# Mutating a helical minibinder against a bacterial ACT domain

The site on this bacterial ACT domain-containing protein posed a problem of mixed chemistry: its strands and loops placed hydrophobic side chains among both acidic and basic ones. A binder had to cover the nonpolar surface while accommodating the charges around it.

Target sequence: MTIKQLSVFLENKTGRINDVAKTLAKYDINMHAFSMAESTDFGILRLIVSDVDKAVEVLRAENFAVMLTDVVCISCPNVAGSLSAILECLAVEQIFIEYMYAFAQGDTANVVIRPNDLKKCVQVLEKCQCDILNKNNL

Starting binder, 75 residues: SLKVMIEDLIELAKDAIDRGNPKLGKKIYLDAIKTAEKFKREDPDDKDEEFKKAYDEGMAEIKKDLLEKFGVKLN

Structure prediction before any mutation:
Amino acid sequence: MTIKQLSVFLENKTGRINDVAKTLAKYDINMHAFSMAESTDFGILRLIVSDVDKAVEVLRAENFAVMLTDVVCISCPNVAGSLSAILECLAVEQIFIEYMYAFAQGDTANVVIRPNDLKKCVQVLEKCQCDILNKNNL
Amino acid sequence: SLKVMIEDLIELAKDAIDRGNPKLGKKIYLDAIKTAEKFKREDPDDKDEEFKKAYDEGMAEIKKDLLEKFGVKLN
């Protein structure tokens, strides 16, 4: 079970993130999480949003380049050692994490993971009895 | 990783082109080349087969699209 991450290309990072945030707010789309992958001259803004299909529509209308990526999201109890146990389970099965980022939701930390092998990652997380989130749980 | 970054930049460039913004698409492709060249320059040991494969495949796809869609030939 996976969720959709929205990625947005930013030509110039100054002020352009605000343009994305304003556009999403105009259409009542919440940003649950974000992460920036950046270089000297550009960035890729990675987002988890409340309405991904609408977000793609409105951002394309504002002439942003966008893409969707399937990622896995887990709910990690806010207890010491919880994340490391999950990461150990993935490491034992040789799942490489390309990147990850987190956002808070109540008393839990939700962790977005882009692995090198999405199908295997989900299977491993299920075997480790990790709480995998879908779009209805966000 | 270089592989994921280049793949994502190619997909973003194609989205821009497909939605009628070829100027943005071309810029994204050029930024992808710059990123790949920076990675190659900052890796003094190119014995990493996965890196070399990702570099070669990404550059070939970018060069093909730049030539076919914009008439840009890269050396």

All complexes described here were models, and every binding outcome was a prediction drawn from them rather than a measurement. The binder met the target mainly through helices 1 and 2. Each round mutated the parent, meaning the best design so far, and was compared with it.

## Round 1: lysine 38 to leucine

This mutation in helix 2 was predicted to be neutral. The binder's Lys38 had only grazed target Thr40, and leucine found no lasting contact, so there was apparently little to lose. The starting design remained the parent.

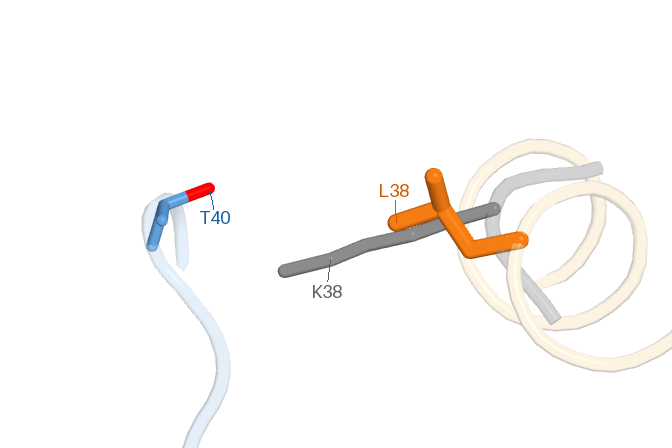
Lysine 38 to leucine near target Thr40, with the old side chain gray, the new one orange and target residues blue. Here and below, any dashes link polar atoms that lie close in one sampled model; a bond that most other predictions lack is treated as absent in the text.

## Round 2: valine 4 to asparagine

Asparagine at this helix 1 position left predicted affinity about the same. Valine had rested against target Glu98; the amide added a hydrogen bond to it and also reached target Arg114. Such a bond may barely repay the cost of displacing water. The mutation was not kept.

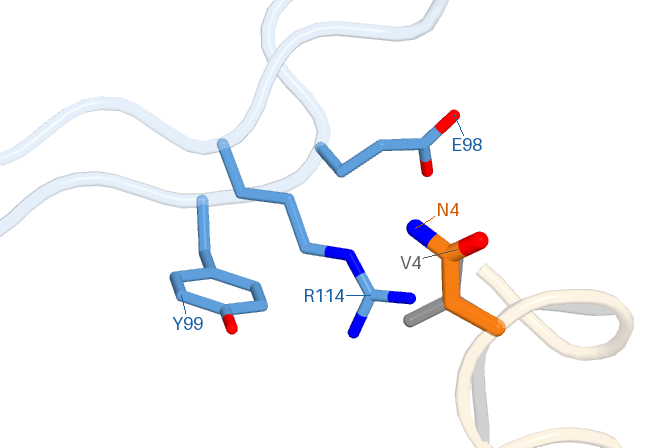
Valine 4 to asparagine, with target Glu98, Tyr99 and Arg114.

## Round 3: lysine 27 to arginine

The arginine variant ranked level with the parent. In helix 2, lysine had lain against target Glu11. Arginine preserved that contact and the positive charge, and hydrogen-bonded to the backbones of target Glu11 and Asp41. Either base seemed to suit this acidic patch, and lysine stayed.

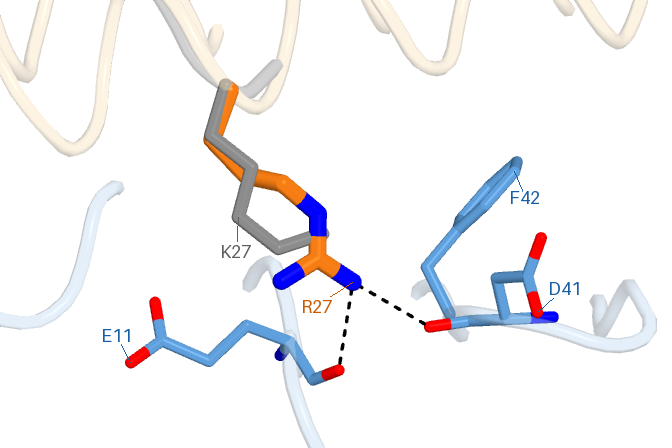
Lysine 27 to arginine, with target Glu11, Asp41 and Phe42.

## Round 4: alanine 16 to lysine

Predicted affinity fell with this helix 1 mutation, and it was dropped. Alanine had just brushed target Ala65. Lysine packed against target Phe64 and Ala65 and hydrogen-bonded to the Asn63 backbone, but the binder's Asp15 lost its packing against target Val66. The long side chain may have disturbed the seating of the helix.

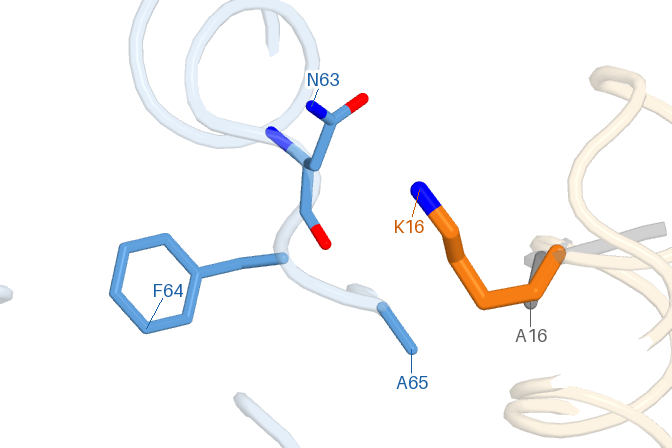
Alanine 16 to lysine, with target Asn63, Phe64 and Ala65.

## Round 5: leucine 12 to lysine

With lysine here, the design was far less likely to bind, by the model. From helix 1, Leu12 had covered a hydrophobic patch formed by target Phe9, Ile44, Ala65, Val66 and Met67. The mutant adopted a different pose, with lysine against target Asn63 and Ala65. Burying a charge on that patch was probably too costly, and leucine was retained.

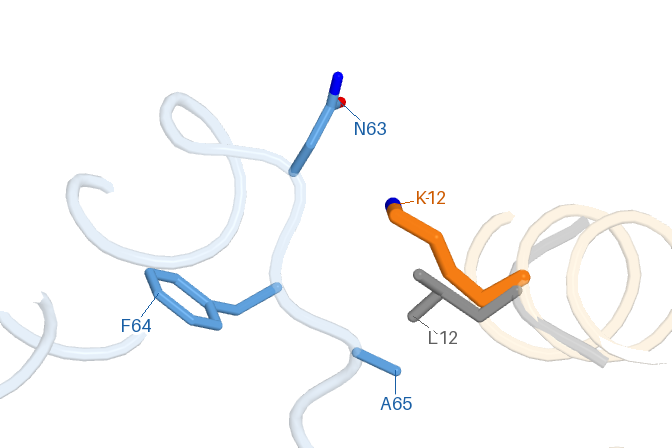
Leucine 12 to lysine near target Asn63, Phe64 and Ala65, with the old binder overlaid on the new pose.

## Round 6: leucine 12 to valine and arginine 19 to alanine

Together, these helix 1 mutations were predicted to be strongly deleterious and were discarded. The binder could no longer be placed reliably, so no new contacts could be read. Valine may have been too short for the patch under Leu12, but the binder's Arg19, which had touched target Arg60, was also gone, and the effects could not be separated.

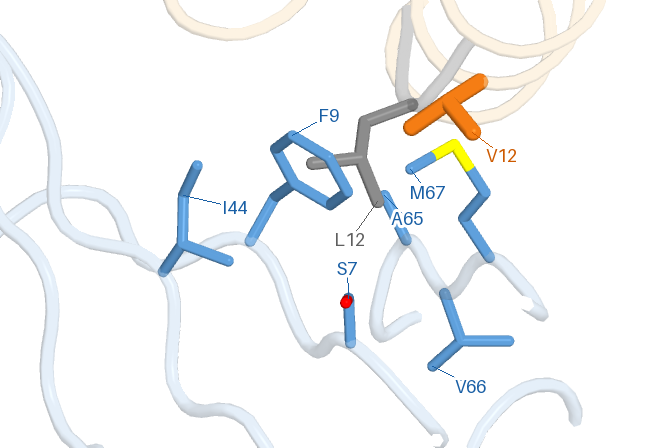
Leucine 12 to valine, with target Phe9, Ile44, Ala65, Val66 and Met67.

## Round 7: arginine 19 to proline

The proline variant ranked worse, leaving the parent in place. Arginine had packed against target Arg60 despite their shared positive charge, whereas proline made no persistent contact. Proline also lacks a backbone NH and may have distorted this end of helix 1.

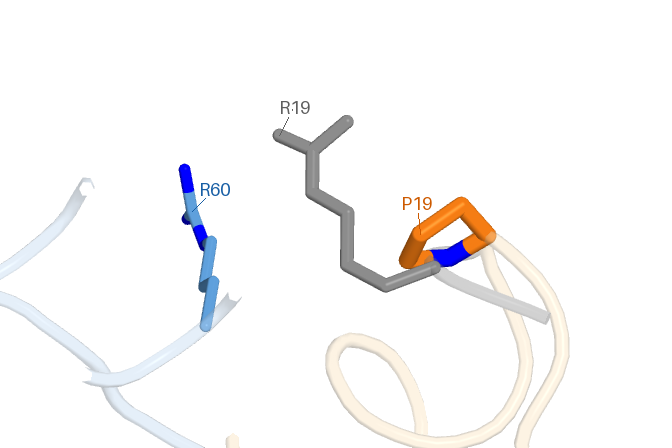
Arginine 19 to proline, with target Arg60.

## Round 8: arginine 19 to asparagine

Predicted affinity rose with asparagine, and this design became the parent. The neutral amide still touched target Arg60 but no longer brought a second positive charge close to it. Given the proline result, the benefit plausibly came from removing repulsion while preserving the contact and a normal backbone.

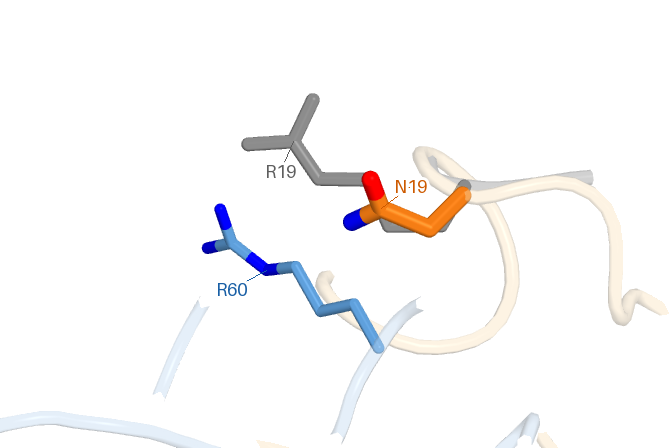
Arginine 19 to asparagine, with target Arg60.

## Round 9: alanine 36 to methionine

This helix 2 mutation made no appreciable difference to the ranking and was set aside. Neither side chain engaged the target consistently, so the added hydrophobic bulk presumably had no target surface to cover.

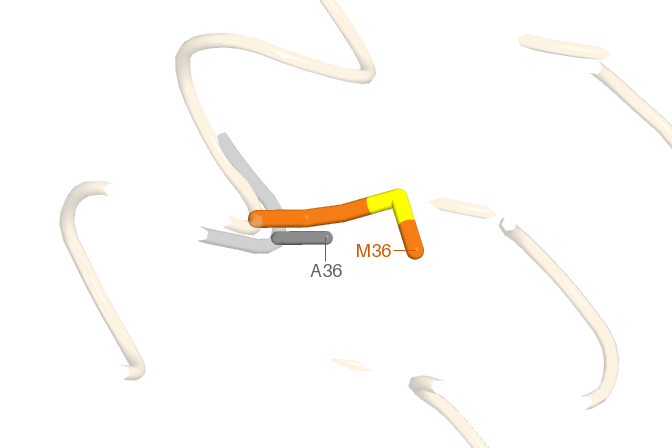
Alanine 36 to methionine, with no target residue near enough to draw.

## Round 10: valine 4 to tyrosine and leucine 9 to tyrosine

Two tyrosines in helix 1 were predicted to be neutral overall. The binder's Tyr4 extended valine's contact with target Glu98 to Tyr99 and Arg114. Its Tyr9 touched only target Ile44, where leucine had also reached Phe9 and Phe42. Gains and losses may have cancelled, and neither mutation was kept.

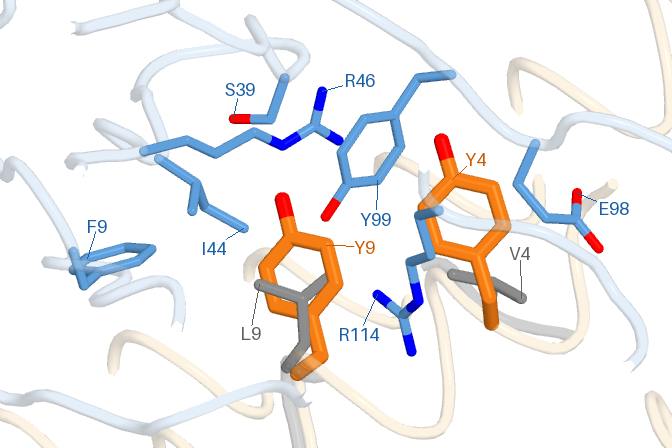
Valine 4 to tyrosine and leucine 9 to tyrosine, with target Phe9, Ile44, Glu98, Tyr99 and Arg114.

## Round 11: aspartate 43 to phenylalanine

Predicted affinity held steady after this swap in a binder loop. Neither the acid nor the aromatic ring maintained contact with the target, which likely explained the indifference. The parent was unchanged.

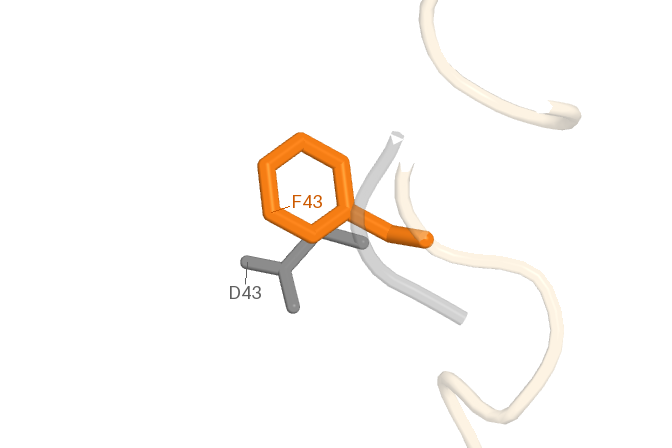
Aspartate 43 to phenylalanine, with no target residue within drawing range.

## Round 12: aspartate 8 to asparagine

Neutralizing this helix 1 residue was predicted neither to stabilize nor to destabilize the complex. Asparagine still lay against target Met67 but gave up aspartate's salt bridge to Arg114. The bridge seemed dispensable, although compensation was possible: the binder's Met5 gained packing on target Phe42, and its Asp31 no longer sat close to target Asp41. Aspartate stayed.

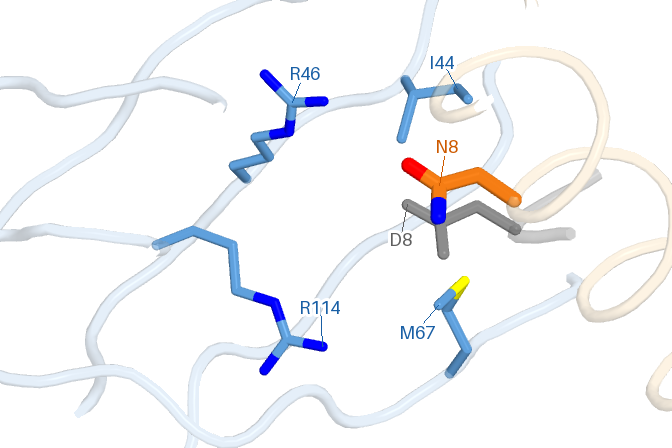
Aspartate 8 to asparagine, with target Ile44, Arg46, Met67 and Arg114.

## Round 13: glutamate 11 to aspartate and aspartate 31 to glutamate

This pair ranked about the same as the parent and was not adopted. Binder position 11, in helix 1, still touched target Met67. Position 31, in helix 2, still packed against target Phe42 and held a negative charge near Asp41. Changing the acid's length left that likely repulsion in place.

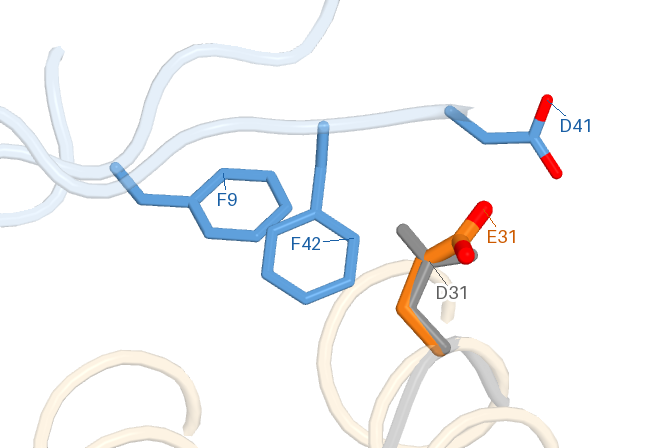
Aspartate 31 to glutamate, with target Phe9, Asp41 and Phe42.

## Round 14: aspartate 31 to tyrosine and lysine 52 to tyrosine

These mutations were jointly predicted to stabilize the complex, and both passed into the new parent. The binder's Tyr31 removed the negative charge beside target Asp41, packed against target Phe9, Glu11, Asp41 and Phe42, and hydrogen-bonded to that Glu11. The binder's Lys27 also traded packing for a salt bridge with the same glutamate.

A ring with a hydroxyl seemed well matched to this aromatic and acidic surface. Binder position 52, in helix 3, had no stable target contact before or after. That made Tyr31 the likelier cause, but neither mutation was tested alone.

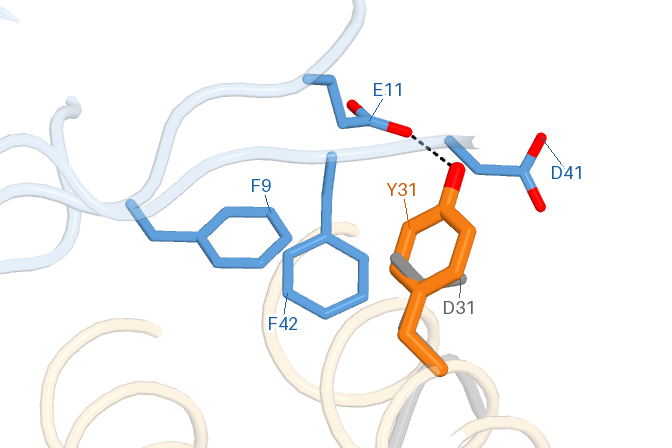
Aspartate 31 to tyrosine, with target Phe9, Glu11, Asp41 and Phe42.

## Round 15: leucine 9 to histidine and leucine 12 to phenylalanine

By the model, this double mutant was about as likely to bind as the parent, which was retained. The binder's Phe12 preserved all of leucine's contacts and added target Ser7 and Val8. Its His9 held on to target Phe42 but lost Phe9 and Ile44. The patch evidently had room for a ring, whose wider coverage may have offset the histidine's losses.

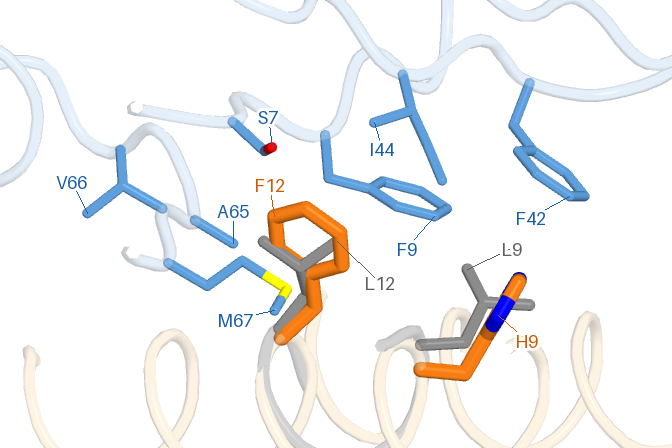
Leucine 9 to histidine and leucine 12 to phenylalanine, with target Ser7, Phe9, Phe42, Ile44 and Met67.

## Round 16: glutamate 11 to aspartate

On its own, shortening this binder side chain was predicted to be neutral. Both acids touched target Met67, suggesting that the contact did not need glutamate's extra reach. The mutation was not carried forward.

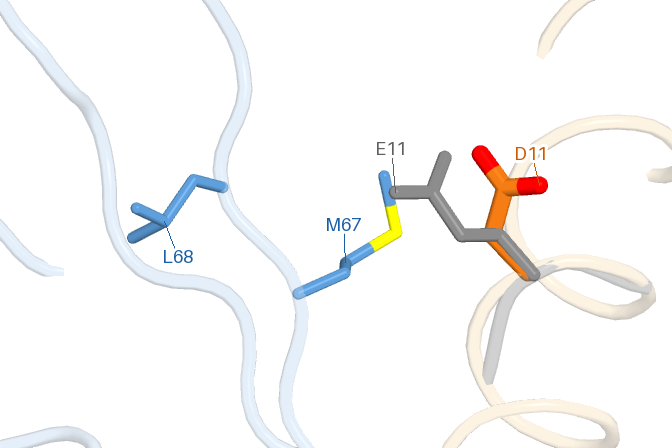
Glutamate 11 to aspartate, with target Met67 and Leu68.

## Round 17: leucine 12 to isoleucine and alanine 16 to leucine

Predicted affinity fell sharply with this pair, and it was rejected. Of the patch that leucine had covered, the binder's Ile12 reached only target Met67, while its Leu16, like alanine, merely skimmed target Ala65. The binder's Asp15 lost its hydrogen bond and packing with target Val66, and its Asn19 lost target Arg60. Branching near the backbone at 12, bulk at 16, or both may have unseated helix 1.

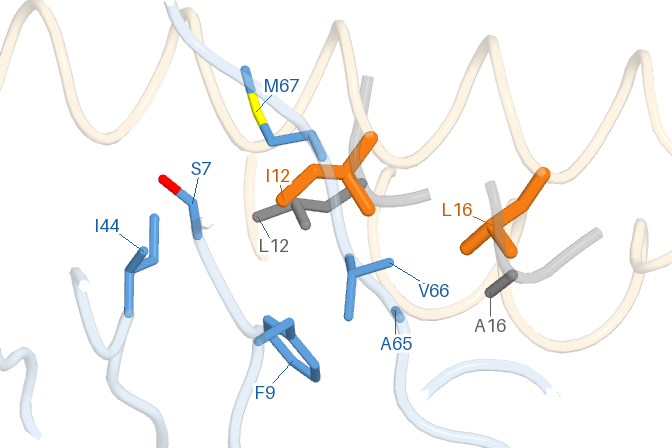
Leucine 12 to isoleucine and alanine 16 to leucine, with target Phe9, Ile44, Ala65, Val66 and Met67.

## The resulting design

The best design came from round 14 and carried arginine 19 to asparagine, aspartate 31 to tyrosine and lysine 52 to tyrosine. It ranked better than the start, and its interface was predicted with confidence.

Final sequence: SLKVMIEDLIELAKDAIDNGNPKLGKKIYLYAIKTAEKFKREDPDDKDEEFYKAYDEGMAEIKKDLLEKFGVKLN

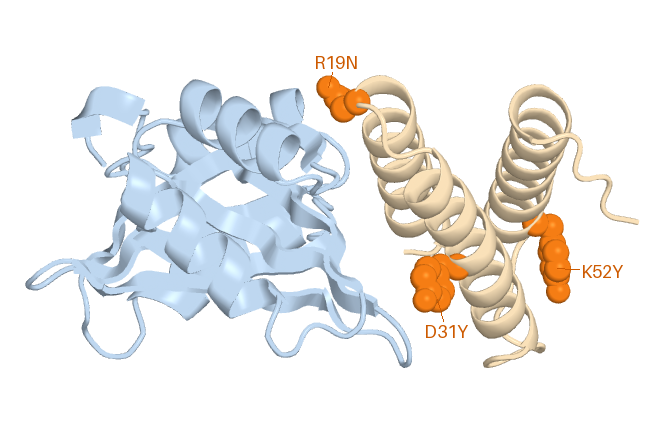
The final complex, with the target pale blue, the binder pale orange and side chains that differ from the start as orange spheres.

## What this target wanted from a binder

The predictions favored leucine at binder position 12, over target Phe9, Ile44 and Ala65 to Met67; phenylalanine was also tolerated in a double mutant. The binder's Leu9, Leu24 and Ile28 completed the hydrophobic cover, though position 9 accepted other residues in paired mutations. Small alanine was preferred at 16, next to the binder's Asp15, which paired with target Arg60 and the Val66 backbone.

Around that center, the models favored neutral asparagine at binder position 19, facing target Arg60, and probably tyrosine at 31, beside target Phe42 and Asp41. The binder's Lys27 and Lys34 complemented target Glu11 and Asp41, while positions 4, 8 and 11 tolerated the substitutions tried.

The predictions argued against lysine at binder positions 12 or 16, proline at 19, and like charges facing each other. Valine and isoleucine at 12 were suspect too, although each was tried only with a second mutation. Extra hydrogen bonds at the rim and hydrophobic additions away from the interface brought no clear predicted gain by themselves.